Biochemist: The target is a bacterial polymerase nucleotidyl transferase domain-containing protein.

Target sequence: MAAEKTKLIKTIDKFIKETNKRFAIKRVVLFGSFVDGRYKKYSDIDLAVVSDGFKNMNYFDRLVALGTIAWKTKTTEIEALGFTEKEYKKADDMDILGEIKKNGKIIYENTALYRRNKDSAK

Starting nanobody, numbered sequentially along the chain: EVQLVESGGGLVQAGGSLRLFCAASGFTVSHYPMAWLRQAPGKRREWVALILTSGYTFYADSVKDRFTISRDNAKNTVSLQMNSLKPEDTAIYFCARAGYEEDTLWGQGTQVTVSS

A model of the two together, with the target as the first chain:
């Protein structure tokens, strides 16, 4: 349990650090079986990445871009999907966003930094 | 020898239904995010539906509530049920295994034509 949590934190930190270089992250939400304690040794880590850097990308292209980051950081157990802030706030239209808002855990949030640094990559 | 082979395309009248199938060989479909995309003549390829390894599904606004992506792990297939078809759904439909940039795998495509 403690060793698994430490590995999880390190994995997510590596991914978030690299992702922030390309997409200014507003928040990251952990969801799915990992949140509710049904975590298995081989389960994917499900992340929702909220950033307005996705505003001109469809969901498939976001998945591929985030998958590329996971590959580069050797964190391929992460399955991350990107949302804009507007999409995240309108969650009623999607079953996955409903799951995220009901059962997800915000594990990263950078509201103040996002506002001050929106004209530069982080 | 990884491969995706689509089937089930054809001609159908508006309001009708079709079911597309994507057979995978050389890998297990439940281990990767899988998607359907489509390309109409003279248009850019657009994403239609996505199923994550966790089983959660996503749909483009234009097909929401009409199309359903699913997978059959026993047969190693992904399918797209298309209901209430419209002429604007006319396109070549592609199955894809999402990966990092160069590792994304595509099928050959199957034509869907919806007549009015």
């Amino acid at each position: 349990m403690a060793a698994e949590k430490t590995k999880l934190i390190k994995t997510i930190d590596k991914f978030i650090k690299e992702t922030n270089k390309r997409f200014a992250i507003k928040r990251v939400v952990l969801f799915g079986s990992f949140v509710d304690g049904r975590y298995k040794k081989y389960s994917d880590i499900d992340l929702a990445v909220v950033s307005d850097g996705f505003k001109n990308m469809n969901y498939f292209d976001r998945l591929v871009a985030l998958g590329t980051i996971a590959w580069k950081t050797k964190t391929t157990e992460i399955e991350a999907l990107g949302f804009t802030e507007k999409e995240y706030k309108k969650a009623d239209d999607m079953d996955i966003l409903g799951e995220i808002k009901k059962n997800g855990k915000i594990i990263y949030e950078n509201t103040a930094l996002y506002r001050r640094n929106k004209d530069s990559a982080k | 020898e990884v491969q995706l082979v689509e089937s089930g395309g054809g001609l159908v009248q508006a309001g009708g239904s079709l079911r597309l199938f994507c057979a995978a060989s050389g890998f297990t479909v439940s281990h990767y995010p899988m998607a359907w995309l489509r390309q109409a003549p003279g248009k850019r390829r657009e994403w239609v539906a996505l199923i994550l390894t966790s089983g959660y599904t996503f749909y483009a606004d234009s097909v929401k509530d009409r199309f359903t992506i699913s997978r059959d792990n026993a047969k190693n297939t992904v399918s797209l049920q298309m209901n209430s078809l419209k002429p604007e759904d006319t396109a070549i439909y592609f199955c894809a295994r999402a990966g990092y940039e160069e590792d994304t795998l595509w099928g050959q495509g199957t034509q869907v034509t919806v007549s009015s």

All structures and binding effects here are computed predictions, not laboratory measurements.

The first trial is Tyr56→Trp + Phe58→Ser in the binder's CDR2. Tyr56 rests on target Ile96 and Glu99, and Phe58 on target Tyr59, Leu81, Phe83, Met94 and Ile96. Is the predicted effect on affinity positive, negative or null?

Structural biologist: Strongly negative, and no reliable binding arrangement emerges. Serine probably leaves a hydrophobic patch uncovered, while tryptophan may be too bulky. Either could be responsible.

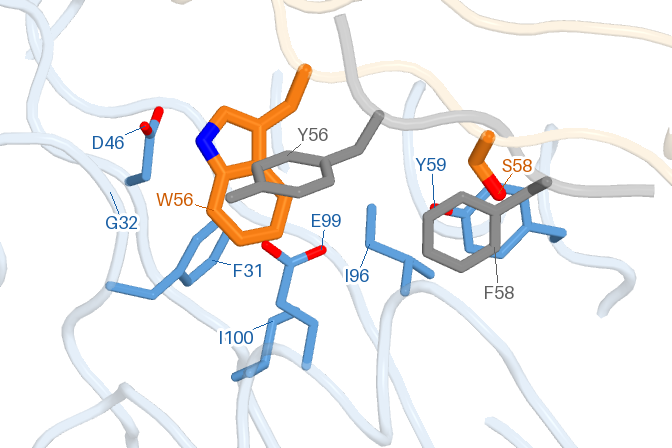
Tyr56→Trp + Phe58→Ser near target Tyr59, Ile96 and Glu99, with old side chains gray, new ones orange and target residues blue. These views use one predicted model apiece and draw its polar contacts as dashes; the text follows the consensus of the predictions, so the two can differ.

Biochemist: Next is Pro33→Leu + Ala98→Ser + Gly99→Ala. CDR1's Pro33 lies against target Leu63. In CDR3, Ala98 grazes target Phe60, Leu63 and Val64, and Gly99 grazes Val64. What is the predicted verdict?

Structural biologist: Very unfavourable. Leu33 still meets target Leu63, Ser98 settles against Phe60, and Ala99 brushes Gly67 and Thr68. Those contacts don't explain the drop, though losing proline's rigidity might alter CDR1.

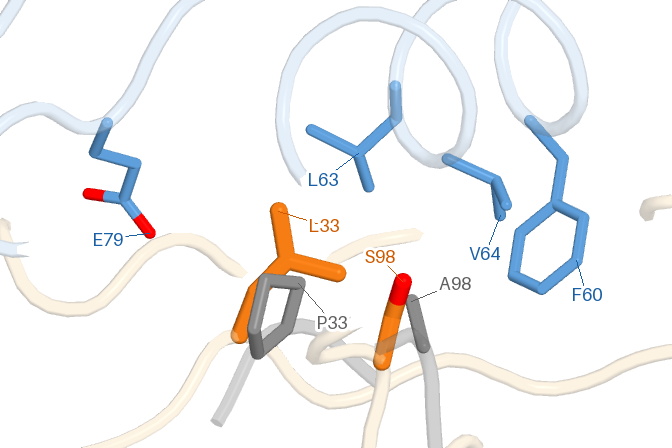
Ala98→Ser and Pro33→Leu with target Phe60, Leu63, Val64 and Glu79.

Biochemist: Take Ala35→Leu + Gly99→Tyr. Binder Ala35 sits against target Phe60, and Gly99 just reaches target Val64. In which direction is binding predicted to move?

Structural biologist: Downward. Leu35 touches target Phe60 and Leu63, while Tyr99 only skims the helix from Leu63 to Trp71. Some contacts appear elsewhere, but binder Trp47, Leu52 and Phe58 lose target Phe60, Leu63 and Tyr59, respectively. The added bulk may displace existing packing.

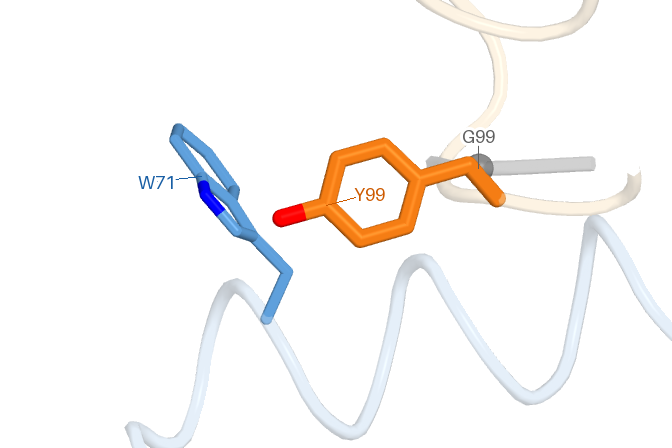
Gly99→Tyr beside target Trp71.

Biochemist: In Tyr56→Pro + Thr57→Tyr, binder Tyr56 starts against target Ile96 and Glu99, while Thr57 has no consistent partner. Would this hurt the predicted grip?

Structural biologist: Yes, severely, leaving no trustworthy pose. Proline removes the ring's reach and restricts the backbone, which could distort CDR2, though Tyr57 may contribute too.

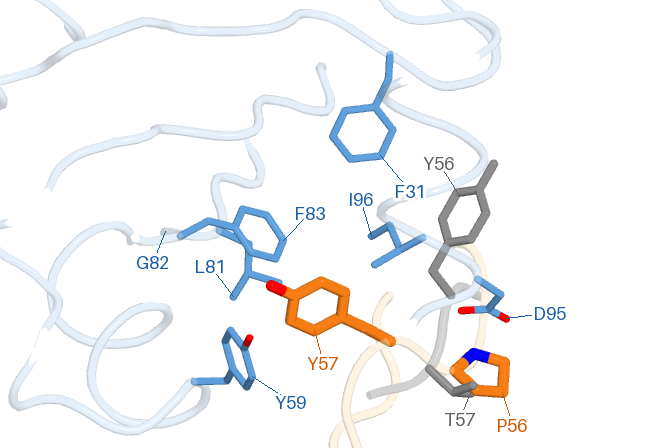
Tyr56→Pro + Thr57→Tyr laid onto the earlier design's pose, near target Tyr59, Asp95 and Ile96.

Biochemist: Now Leu50→Lys + Gly99→Pro. CDR2's Leu50 contacts target Leu63, and binder Gly99 lightly meets target Val64. Is the computed effect positive, negative or null?

Structural biologist: Heavily negative, with the binder's placement uncertain. Burying lysine's charge against a leucine is probably costly, and proline may also strain CDR3.

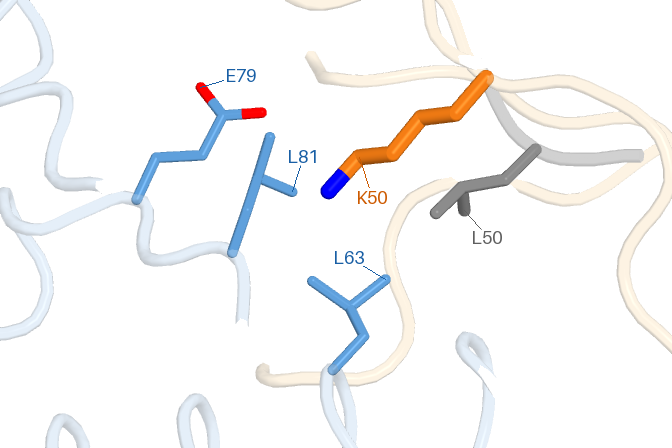
Leu50→Lys with target Leu63, Glu79 and Leu81.

Biochemist: Ser54→Arg changes a CDR2 serine that only brushes target Asp46 and Glu79. What verdict do the predictions give?

Structural biologist: Favourable; predicted binding goes up, and this becomes the working design. Arginine reaches target Asp46 and forms a salt bridge, which apparently outweighs having the positive target Lys40 nearby. With just one mutation, the credit is clear.

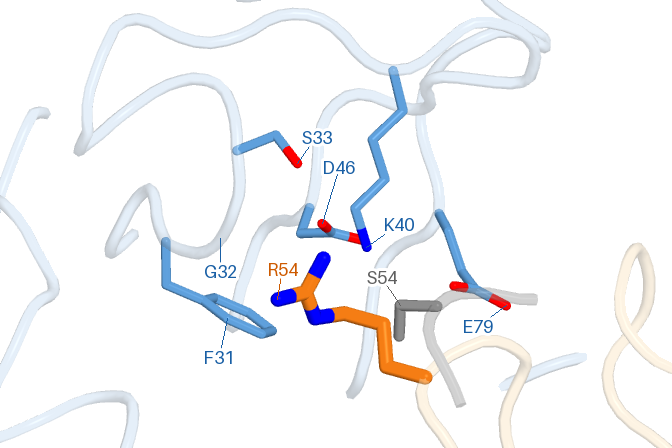
Ser54→Arg among target Ser33, Lys40, Asp46 and Glu79.

Biochemist: His31→Phe alters a CDR1 residue with no lasting target contact. Which way does it push modelled binding?

Structural biologist: Nowhere much, so we keep histidine. Phenylalanine finds no steady partner either, and a more hydrophobic ring presumably gains little without a surface to cover.

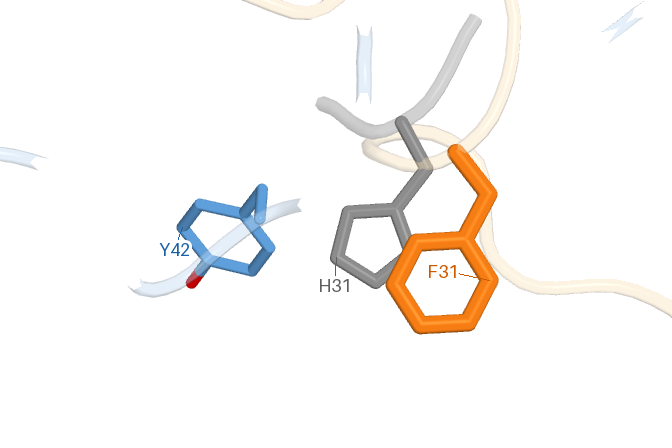
His31→Phe near target Tyr42.

Biochemist: Consider Pro33→Met + Tyr100→Met. Binder Pro33 touches target Leu63. CDR3's Tyr100 lies against target Thr68 and Trp71 and hydrogen-bonds to the latter. Would predicted binding suffer?

Structural biologist: Yes, it would weaken. Met33 touches target Leu63 and Glu79. Met100 keeps both neighbours but loses the hydrogen bond, and binder Ala96 comes off target Phe60. Flexible methionines may substitute poorly for two rigid rings.

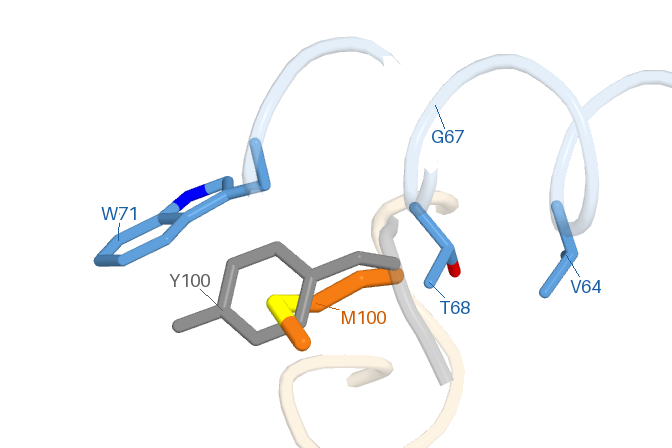
Tyr100→Met with target Val64, Gly67, Thr68 and Trp71.

Biochemist: Next comes Thr53→Tyr + Arg54→Tyr + Phe58→Met in CDR2. Thr53 hydrogen-bonds to target Glu79, Arg54 pairs with target Asp46, and Phe58 covers target Tyr59, Phe83, Met94 and Ile96. Is the predicted effect positive, negative or null?

Structural biologist: About null, so the working design stays. Tyr53 touches target Glu79 without the hydrogen bond, and Met58 retains Tyr59 and Phe83. Tyr54 leans on target Asp46 and hydrogen-bonds to it, perhaps standing in for the salt bridge. Gains and losses could also be cancelling.

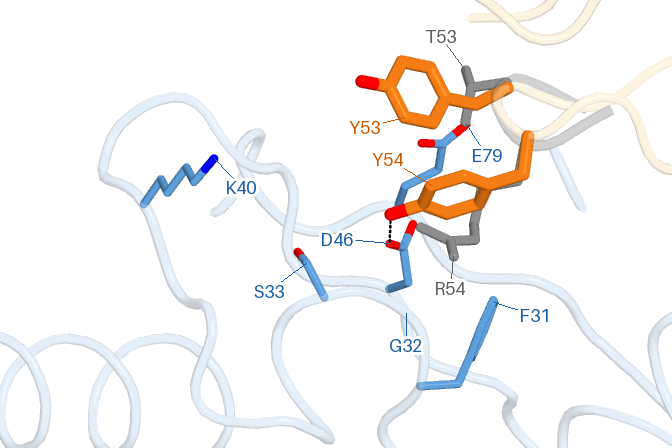
Arg54→Tyr and Thr53→Tyr with target Lys40, Asp46 and Glu79.

Biochemist: Tyr56→Gln replaces the binder ring now lying on target Asp95, Ile96 and Glu99. What is the computed verdict?

Structural biologist: Very unfavourable. Glutamine loses those partners and merely brushes target Phe31, Gly32 and Asp46, while binder Phe58 loses target Phe83. This isolates Tyr56 as important, probably because its broad ring covers that short target helix and steadies the neighbouring packing.

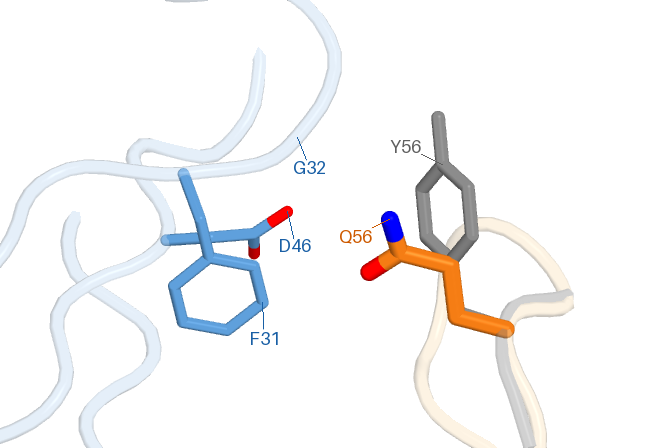
Tyr56→Gln, with the old binder laid onto the new pose, near target Phe31, Gly32 and Asp46.

Biochemist: Then His31→Phe + Arg54→Gln + Tyr56→Trp. Binder His31 has no regular partner, Arg54 bridges to target Asp46, and Tyr56 covers target Asp95, Ile96 and Glu99. Where does predicted binding go?

Structural biologist: Steeply downward, with no dependable pose. Phe31 was neutral alone, so suspicion falls on the lost charge and the larger ring. Both Trp56 variants fare badly, hinting that aromatic character is not enough, although neither isolates it.

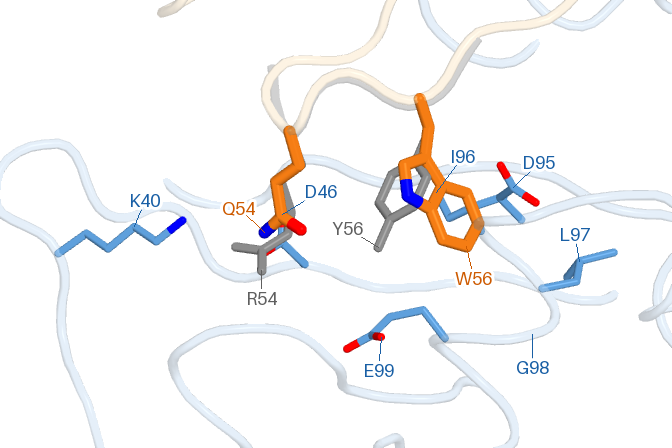
Tyr56→Trp and Arg54→Gln laid onto the earlier design's pose, near target Asp46, Asp95, Ile96 and Glu99.

Biochemist: In Arg54→Phe + Tyr100→Phe, binder Arg54 starts paired with target Asp46, and Tyr100 touches target Thr68 and hydrogen-bonds to Trp71. Would the modelled grip loosen?

Structural biologist: Yes. Phe54 nestles against target Phe31, Asp46, Glu79 and Ile96 but cannot pair with either acid. Phe100 loses target Trp71 and only skims Gly67 and Thr68. Both sites seem to value a polar tip, though their shares can't be separated.

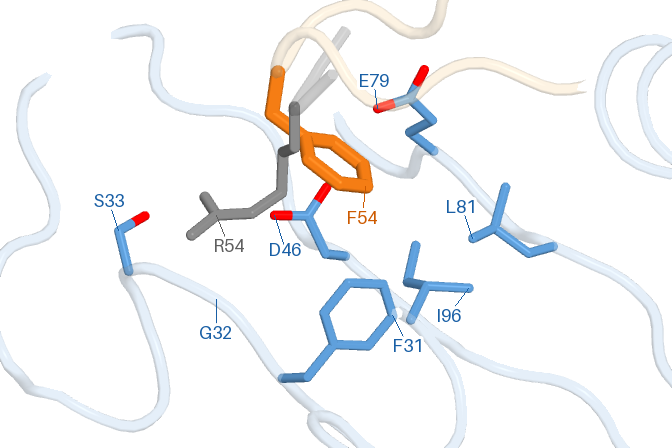
Arg54→Phe among target Phe31, Asp46, Glu79 and Ile96.

Biochemist: What about Phe58→Leu + Glu101→Ala? Binder Phe58 covers target Tyr59, Phe83, Met94 and Ile96, and the backbone of CDR3's Glu101 hydrogen-bonds to target Thr68. Is the predicted effect positive, negative or null?

Structural biologist: Positive, and both mutations enter the working design. Leu58 trades target Phe83 for Leu81 and keeps the rest, while binder Leu52 loses Leu81. Ala101 retains the backbone bond, which needs no particular side chain. Leucine may fit the patch better, or shedding the charge may help.

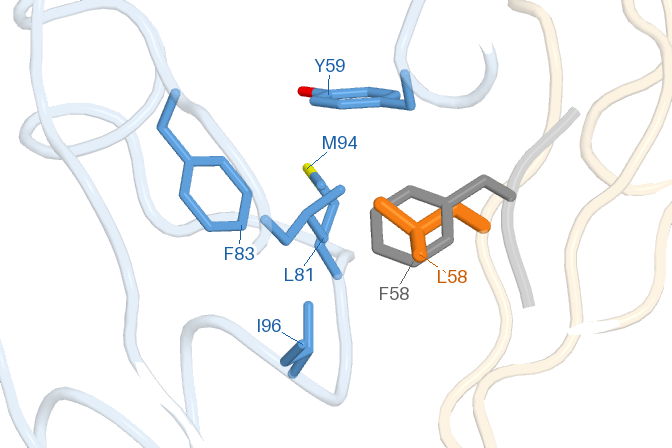
Phe58→Leu with target Tyr59, Leu81, Phe83, Met94 and Ile96.

Biochemist: Now Gly99→Leu + Asp103→Asn + Thr104→Ile in CDR3. Gly99 grazes target Val64, Asp103 has no stable contact, and Thr104 lightly touches target Phe60 and Val64. What is the predicted verdict?

Structural biologist: Favourable, and all three are carried forward. Ile104 sits firmly against target Phe60 and Val64, and binder Tyr56 picks up contact with target Asp95. Leu99 still only grazes, and Asn103 has no steady partner. Hydrophobic packing by isoleucine is the plausible explanation, but no variant tests it alone.

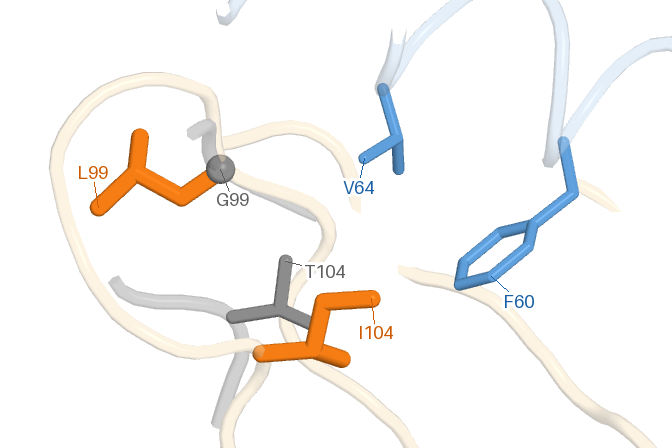
Thr104→Ile and Gly99→Leu with target Phe60 and Val64.

Biochemist: Leu99→Phe enlarges a binder side chain that just reaches target Val64. In which direction does computed binding move?

Structural biologist: It stays about level, so leucine remains. The ring skims target Leu63, Val64, Gly67 and Thr68 without settling on any, suggesting that this position has room but offers little grip.

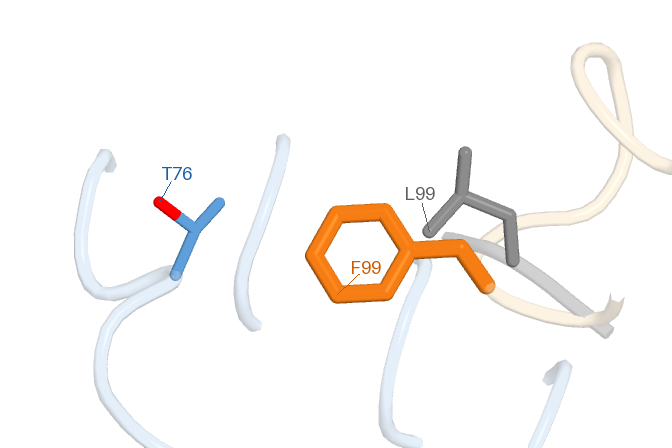
Leu99→Phe shown with target Thr76.

Biochemist: Take Arg54→Ser + Leu58→Arg. Binder Arg54 bridges to target Asp46 and now hydrogen-bonds to Ser33, while Leu58 rests on target Tyr59 and Leu81. Would that hurt predicted binding?

Structural biologist: Yes, it would fall. Ser54 only brushes target Ile96. Arg58 keeps target Tyr59 and forms a salt bridge with Asp95 but loses Leu81, and binder Leu52 shifts from target Leu63 to Leu81. The new bridge apparently cannot repay the loss of the Asp46 pairing and some hydrophobic packing.

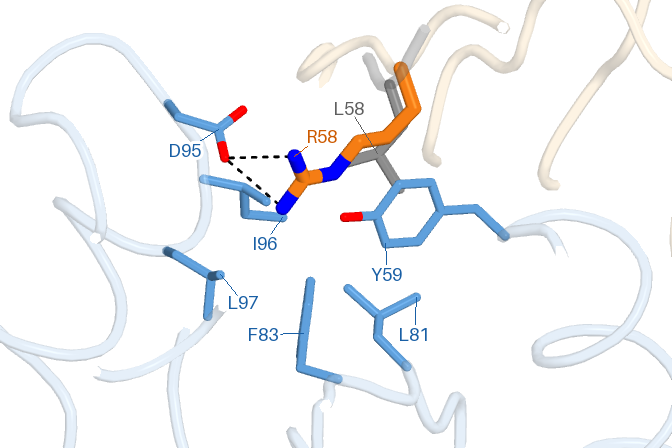
Leu58→Arg among target Tyr59, Leu81, Asp95 and Ile96.

Biochemist: In Ala35→Trp + Leu50→Glu + Leu52→Asn, binder Ala35 starts against target Phe60, Leu50 against Tyr59 and Leu63, and Leu52 against Leu63. Is the predicted effect positive, negative or null?

Structural biologist: Sharply negative, and no convincing complex forms. Tryptophan probably crowds target Phe60, while glutamate and asparagine would bring polar groups onto a hydrophobic surface.

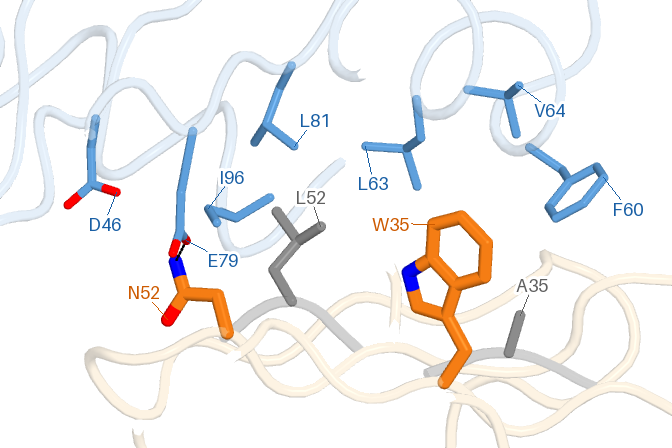
Leu52→Asn and Ala35→Trp near target Phe60, Leu63 and Val64.

Biochemist: Which design is best overall?

Structural biologist: The one carrying Ser54→Arg + Phe58→Leu + Gly99→Leu + Glu101→Ala + Asp103→Asn + Thr104→Ile. It is predicted to bind far better than the starting nanobody, with a confidently modelled interface.

Final sequence: EVQLVESGGGLVQAGGSLRLFCAASGFTVSHYPMAWLRQAPGKRREWVALILTRGYTLYADSVKDRFTISRDNAKNTVSLQMNSLKPEDTAIYFCARALYAENILWGQGTQVTVSS

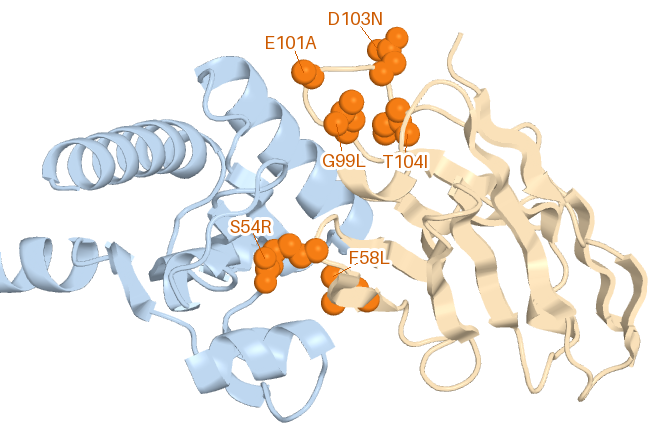
The final complex, with the target pale blue, the binder pale orange and side chains that differ from the start as orange spheres.

Biochemist: So what does this target want from a binder?

Structural biologist: The predictions favor hydrophobic cover over the target helix bearing Tyr59, Phe60, Leu63 and Val64. Binder Ala35, Leu37, Trp47, Ala98, Ile104 and Trp106 surround target Phe60. Binder Pro33, Leu50 and Leu52 cover target Leu63, and a nonpolar residue such as leucine at 58 meets target Tyr59 and Leu81.

Around that core, they favor specific partners. Binder position 54 suits a long hydrogen-bond donor reaching target Asp46, with arginine the best supported. Binder Thr53 hydrogen-bonds to target Glu79, although it may be replaceable. Tyrosine is preferred at binder 56, against target Asp95, Ile96 and Glu99, and at 100, against target Thr68 and Trp71.

Above all, avoid replacing binder Tyr56. The predictions also discourage bulk at 35, charge at 50, polar residues at 52 or 58, and losing Pro33 or Tyr100, though those warnings rest on combined mutations. Phenylalanine at binder 31 or 99, where it finds nothing firm to rest on, brings no predicted gain.